The target was a metallopeptidase family protein from bacteria.

Target sequence: MIISRSVFERLVVQALDDLPEEFLAALDNVDVVIEREPTREQRLAAGVGGGTLFGLYEGVPQTEREGYGFVLPDKITIFKGPIMRYARTHAEIREIVRDTVIHELAHHFGISDERLRELGRY

Starting nanobody binder, numbered sequentially along its chain: QLQLVESGGGLVQAGGSLRLSCTASGSSYAMGWFRQGPGKEREFVAVILVITGNTYYVDSVKGRFTISRDNAKNTLYLQMNSLKSEDTAVYYCAAFVQRGGDEELYWGKGTRVTVSS

Modelled complex:
């Protein structure tokens, strides 16, 4: 299926709105951005080599923004291309985004495997 | 490549209000307002994150200025209330764009705000 950037963005927002409360709270200090495809550097940072990468938590380099008096927060990048090649429905897109954000946040903020199993129906 | 067009600047008396607008020609992950007063360097005013909607302000405008964005129109707003003479500046719309790990900052041409007492 072919969907516009704006439709994909709405599906991402809907998926974020459905996150469990502790993950919604974690997003108060983390941005979510959309890119079409991961770079080689992003794939290496994620440790996937030639595999599929749906999203990646990244710190923001401070040196590029210090001159403006504002530093953007860390971000989770959602990769539209990989997700669109895998998903067949809007519901599947939302499910992949939700699961990706949960896993990236859990990995970065140390949310326990016990808690993830309690939420594992996501 | 990304174009930003500001509007809404003008002359206003202290205590008054203005609303600035900025229309973007493309996508970004954050948009914001910066300003440059007479004889000063450009300074941060406010920013909004596109996906989460989180907002950040410089302390001097908290409670007086509100940043917002209309996703459907790709338009950024700055509602400026209780204006003071120190708010006099050229206000610049800015967009933060990430492409393949590289980050670029795009600027509008600016809109002038003059606050008279």

All structures and binding outcomes here were predicted by computation, with no measurements behind them.

The first mutant carried tyrosine in place of the binder's Gly100, which only grazed the target's Glu35 and Thr39. In the prediction, the replacement appeared detrimental to binding. No reliable complex emerged, so there were no new contacts to inspect, but this loop may have had little room for a ring.

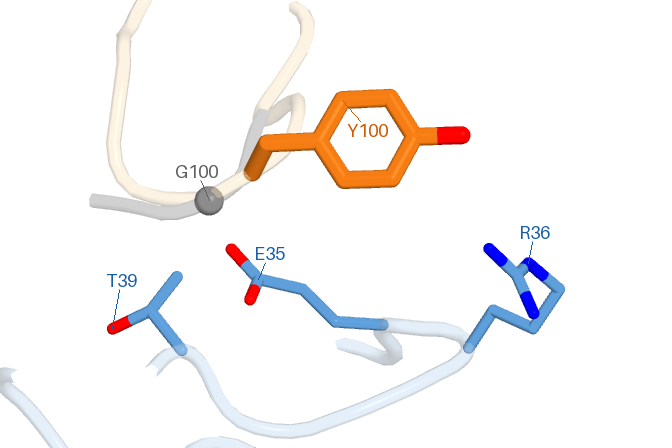
Tyrosine (orange, the new residue) in place of Gly100 (gray, the old), with target residues Glu35, Arg36 and Thr39 in blue. Dashes in these pictures mark polar contacts in a single prediction; the discussion ignores those that don't recur across predictions.

Next came alanine in place of the binder's Leu105, which rested against Tyr68 in a target loop. The alanine form was predicted to grip the target less tightly than the parent sequence. Its placement was uncertain, although shortening the side chain plausibly removed some nonpolar contact with the tyrosine.

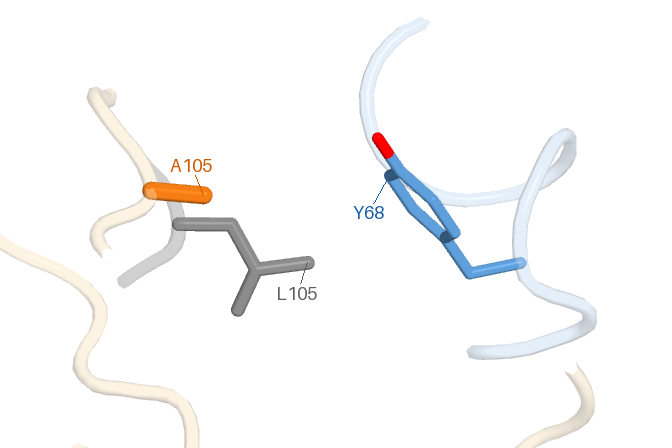
Alanine in place of Leu105, with the target's Tyr68.

A double mutant put tyrosine in place of Thr52 and methionine in place of Phe96, binder residues that touched the target's Val32 and Leu72, respectively. Together they disfavored binding in the model. No dependable structure resulted, and crowding at position 52 could not be separated from loss of the ring at 96.

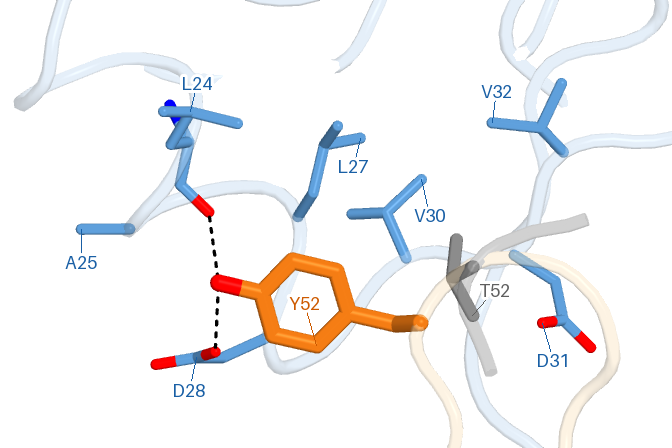
Tyrosine in place of Thr52, with target residues including Leu27, Asp28, Asp31 and Val32.

Threonine was then tried in place of the binder's Ile51, which lay against Glu9 on a target helix and Val32 on a target strand. Computed binding went down relative to the parent sequence. The mutant could not be placed with confidence. Both side chains branch near the backbone, so isoleucine's larger nonpolar surface was probably what mattered.

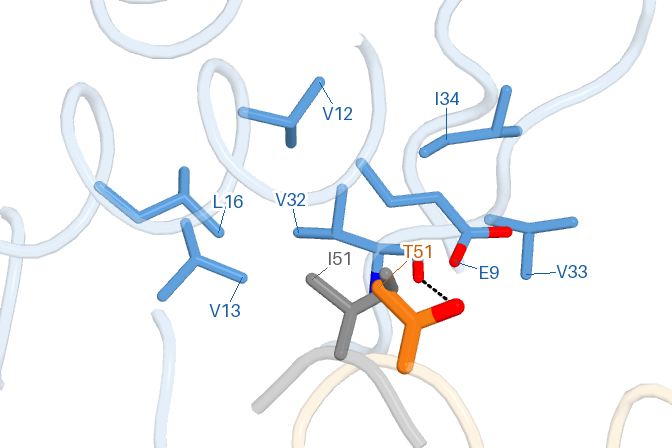
Threonine in place of Ile51, with target residues including Glu9, Val13, Val32 and Ile34.

Another mutant combined phenylalanine in place of that same Ile51 with leucine in place of the binder's Ala30, which had no lasting target contact. With both in place, predicted binding fell. The geometry was unresolved: the ring may have fitted poorly between helix and strand, or leucine may have disturbed the nanobody's own packing.

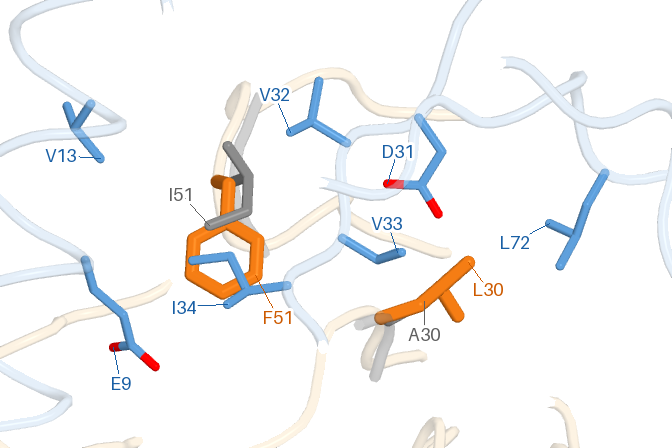
Phenylalanine in place of Ile51 and leucine in place of Ala30, with target residues including Glu9, Val32, Val33 and Leu72.

Alanine in place of Thr52 trimmed a binder side chain that leaned on the target's Val32. Versus the parent sequence, this mutant was expected to bind worse. No trustworthy arrangement was found, but a lone methyl group may have been too small to keep that contact.

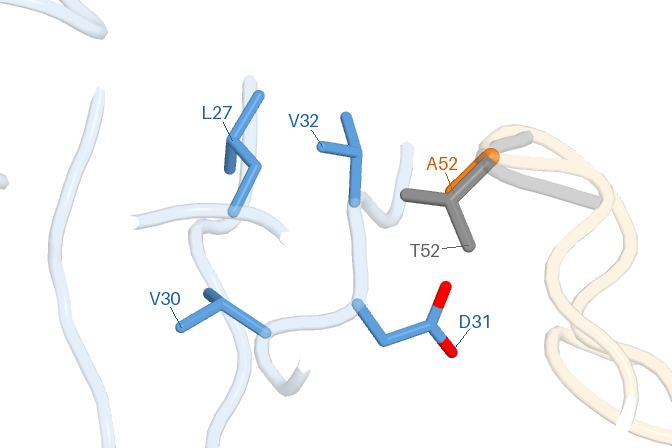
Alanine in place of Thr52, with the target's Leu27, Val30, Asp31 and Val32.

The binder next received asparagine in place of Tyr29 and lysine in place of Leu105. The tyrosine had touched the target's Val33 and Leu72, and the leucine its Tyr68. The pair appeared highly beneficial to predicted binding, and this mutant became the parent sequence.

Asn29 still met the target's Val33, while Lys105 held no steady contact. Elsewhere, the binder's Arg42 settled against target Tyr68, and its Glu103 lost a salt bridge to target Arg65. A smaller residue at 29 may have let the binder seat better, but neither replacement was tested alone. Leucine at 105 was evidently dispensable in this setting.

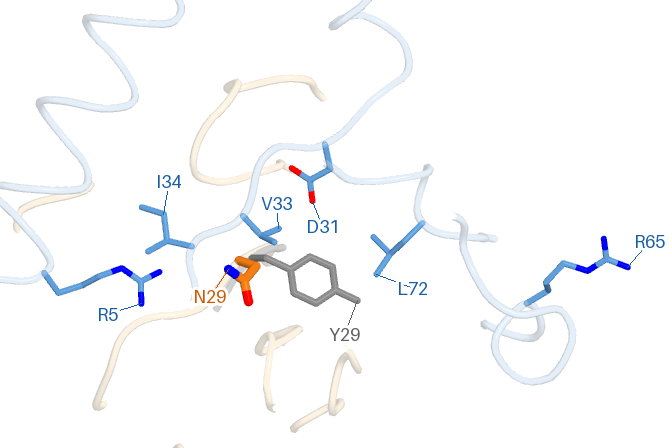
Asparagine in place of Tyr29, with target residues including Asp31, Val33 and Leu72.

Tryptophan followed in place of the binder's Phe96, which in the new parent sequence no longer touched the target consistently. The tryptophan form was modelled as gripping much more tightly and was carried forward. Trp96 lay against both Phe70 and Leu72 of the target, suggesting that its larger ring system reached a hydrophobic patch that phenylalanine had missed. The binder's Leu49 and Glu103 also gained contacts with target Pro73 and Leu72, respectively, and its Gly100 backbone hydrogen-bonded to target Glu35.

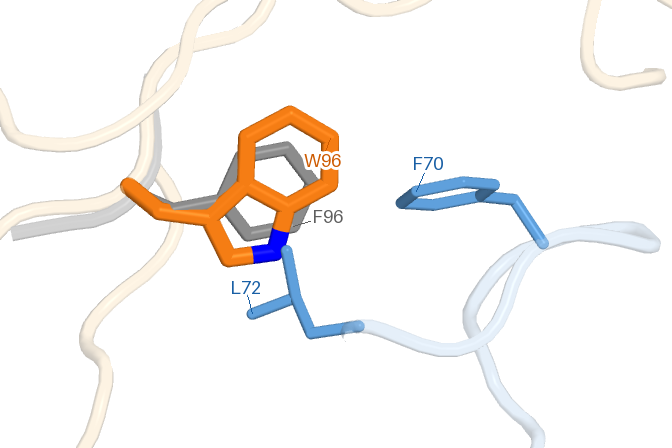
Tryptophan in place of Phe96, with the target's Phe70 and Leu72.

The next replacement was tyrosine in place of the binder's Gly101, whose backbone hydrogen-bonded to Glu35 and Lys75 on the target's strands. It disfavored binding in the prediction. Tyr101 merely brushed the target's Glu41, Glu58, Gly59 and Pro61, while the binder's Glu103 lost its contact with target Leu72 and its salt bridge to target Lys75. Accommodating the ring probably pulled the loop from its hydrogen-bonding position.

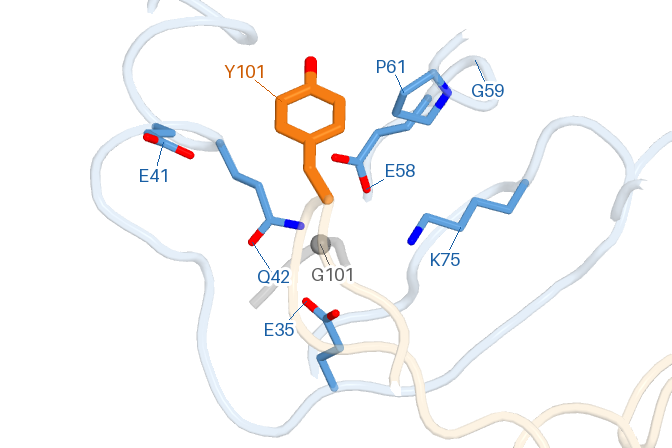
Tyrosine in place of Gly101, with target residues including Glu35, Glu41, Glu58 and Lys75.

Proline was put in place of the binder's Trp96, which spanned the target's Phe70 and Leu72. Predicted binding was sharply down against the parent sequence. Pro96 made no stable contact, and the nanobody shifted, with its Phe34, Arg42 and Phe44 all losing interactions with target Tyr68. New contacts with the target's Ser6, Ile34 and Pro73 did not compensate. Besides removing the large ring, proline, which lacks a backbone amide hydrogen, may have distorted the binder's chain.

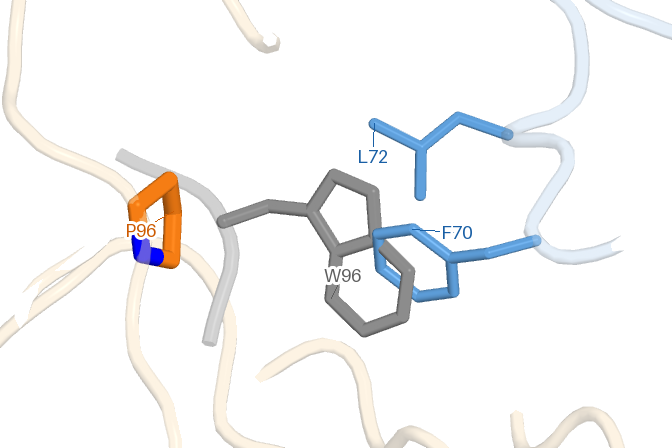
Proline in place of Trp96, with the target's Phe70 and Leu72.

Glutamate in place of Gly101 again altered the binder residue whose backbone held the target's Glu35 and Lys75. With it in place, computed binding fell steeply. Glu101 sat against the target's likewise negative Glu41. The binder's Glu103 lost the same interactions as with tyrosine, and its Gln98 left target Val33. Charge repulsion likely added to the cost of giving up glycine.

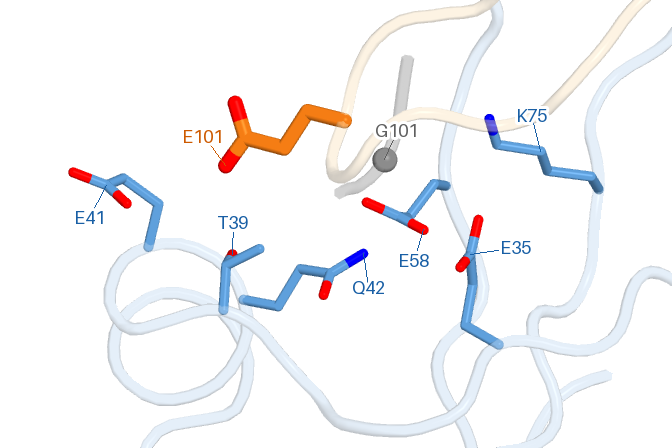
Glutamate in place of Gly101, with target residues including Glu35, Glu41, Glu58 and Lys75.

Phenylalanine in place of the binder's Asn29 was paired with lysine in place of its Trp96. On the target, the asparagine had touched Val33, and the tryptophan Phe70 and Leu72. Versus the parent sequence, the mutant was predicted to bind far worse. It yielded no reliable complex. A charge facing the hydrophobic patch was a plausible cause, though renewed bulk at 29 could also have contributed.

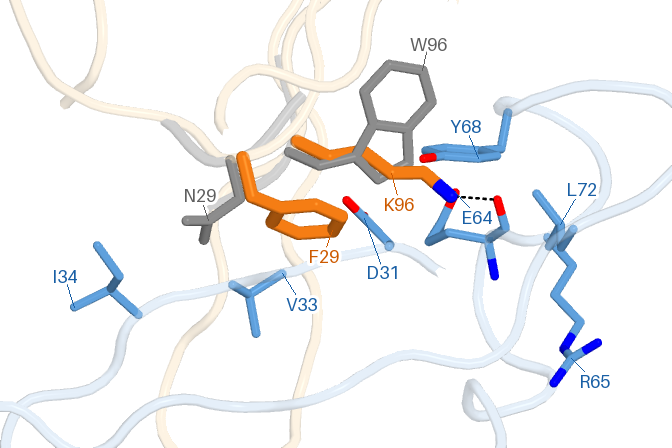
Phenylalanine in place of Asn29 and lysine in place of Trp96, with target residues including Asp31, Val33, Tyr68 and Leu72.

Glycine in place of Leu49 removed a binder side chain that contacted the target's Asp31 and Pro73. This appeared strongly detrimental to modelled binding. Gly49 scarcely reached Asp31, the binder's Tyr56 and Trp96 both came off target Phe70, and its Gln98 came off target Val33. The binder's Thr52 and Asn54 gained hydrogen bonds to the target, but these were not enough. Leucine seemed to have supported the packing of its neighbors as well as making its own contacts.

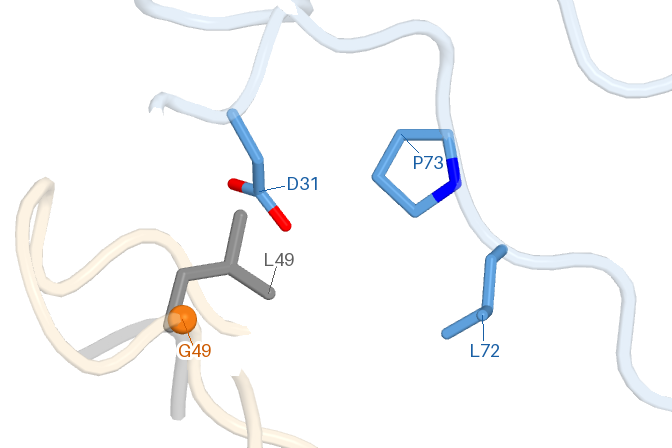
Glycine in place of Leu49, with the target's Asp31, Leu72 and Pro73.

Histidine was tried in place of the binder's Asn29, which rested on the target's Val33. The replacement favored binding in the prediction and joined the parent sequence. His29 kept that contact and added a hydrogen bond to target Asp31, so a compact polar ring probably suited this mixed stretch of strand.

Further hydrogen bonds linked binder Asn54 to the backbone of target Asp28, binder Tyr56 to the target's own Asn29, and the binder's Arg99 backbone to target Glu35. Meanwhile, the binder's Thr52 lost contact with Asp31, and its Gly101 lost the bond to target Lys75.

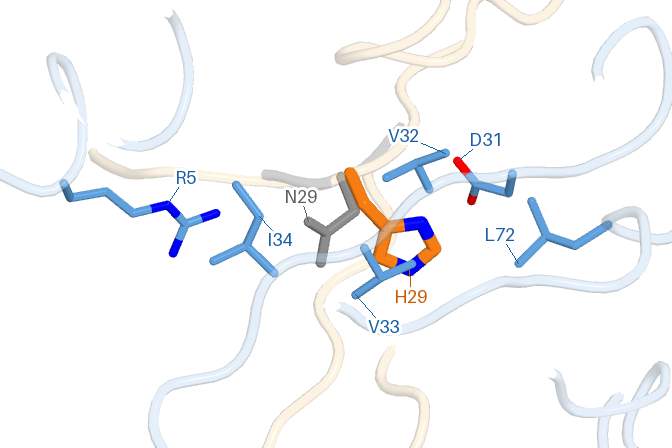
Histidine in place of Asn29, with target residues including Asp31, Val32 and Val33.

Aspartate then went in place of the binder's Gly100, whose backbone bonded to the target's Glu35. Predicted binding was about flat, and the parent sequence was retained. Asp100 preserved the backbone bond despite bringing a like charge near Glu35, although the binder's Arg99 lost its bond. The contacts did not explain why this cost so little.

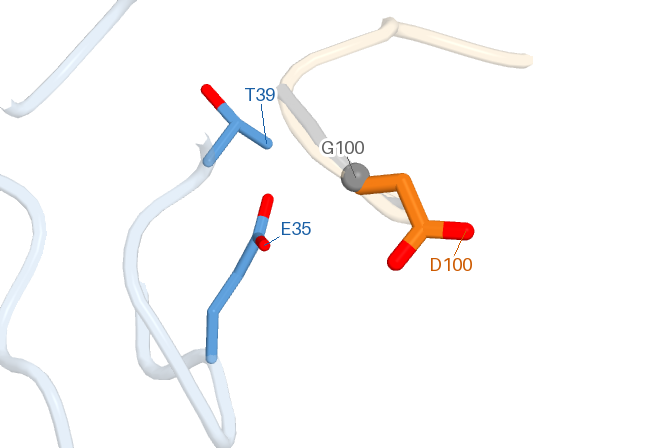
Aspartate in place of Gly100, with the target's Glu35 and Thr39.

Leucine in place of Gly100 was combined with histidine in place of Gly101. Both binder glycines had made backbone hydrogen bonds to the target's Glu35. With the pair in place, expected binding fell. Leu100 found no steady partner, while His101 touched target Thr39 and hydrogen-bonded to target Glu41. The binder's Gln98 lost its packing against target Lys75 and its bond to target Thr77, and its Arg99 let go of Glu35. The loop apparently traded away better interactions than it gained, though neither replacement could be blamed alone.

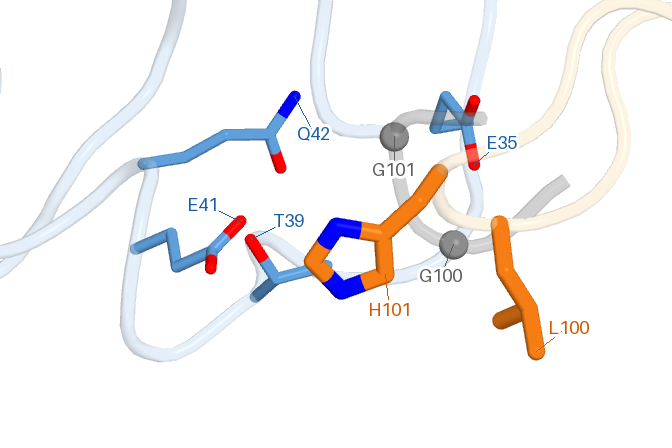
Leucine in place of Gly100 and histidine in place of Gly101, with the target's Glu35, Thr39, Glu41 and Gln42.

The best design overall carried histidine in place of Tyr29, tryptophan in place of Phe96 and lysine in place of Leu105. It was predicted to bind far better than the starting nanobody, with a confidently modelled interface.

Final sequence: QLQLVESGGGLVQAGGSLRLSCTASGSSHAMGWFRQGPGKEREFVAVILVITGNTYYVDSVKGRFTISRDNAKNTLYLQMNSLKSEDTAVYYCAAWVQRGGDEEKYWGKGTRVTVSS

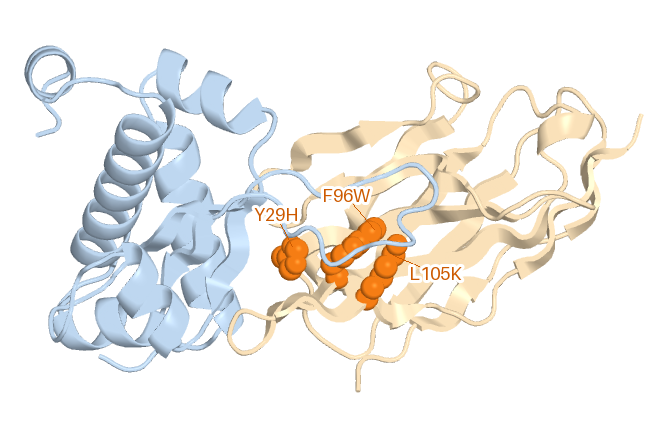
The whole final complex, with the target in pale blue, the binder in pale orange and the side chains that differ from the start as orange spheres.

The predictions favored a binder that covered the target's Tyr68, Phe70 and Leu72 loop with large, mostly nonpolar side chains: tryptophan at 96, alongside the binder's Phe34, Arg42, Phe44, Val47, Tyr56 and Trp107. Along the target strand from Asp31 to Ile34, they favored a compact hydrogen-bonding histidine at binder position 29, aliphatic leucine and isoleucine at 49 and 51, and threonine at 52. Around the target's Glu35 and Lys75, they favored polar contacts from the binder's Gln98 and Glu103 and from the backbone of its residues 99 to 101, with glycine at 101 and glycine or aspartate at 100. They argued against trimming binder positions 49, 51 or 52, giving up the ring at 96, adding bulk at 100 or 101, and placing a negative charge at 101 beside the target's Glu41.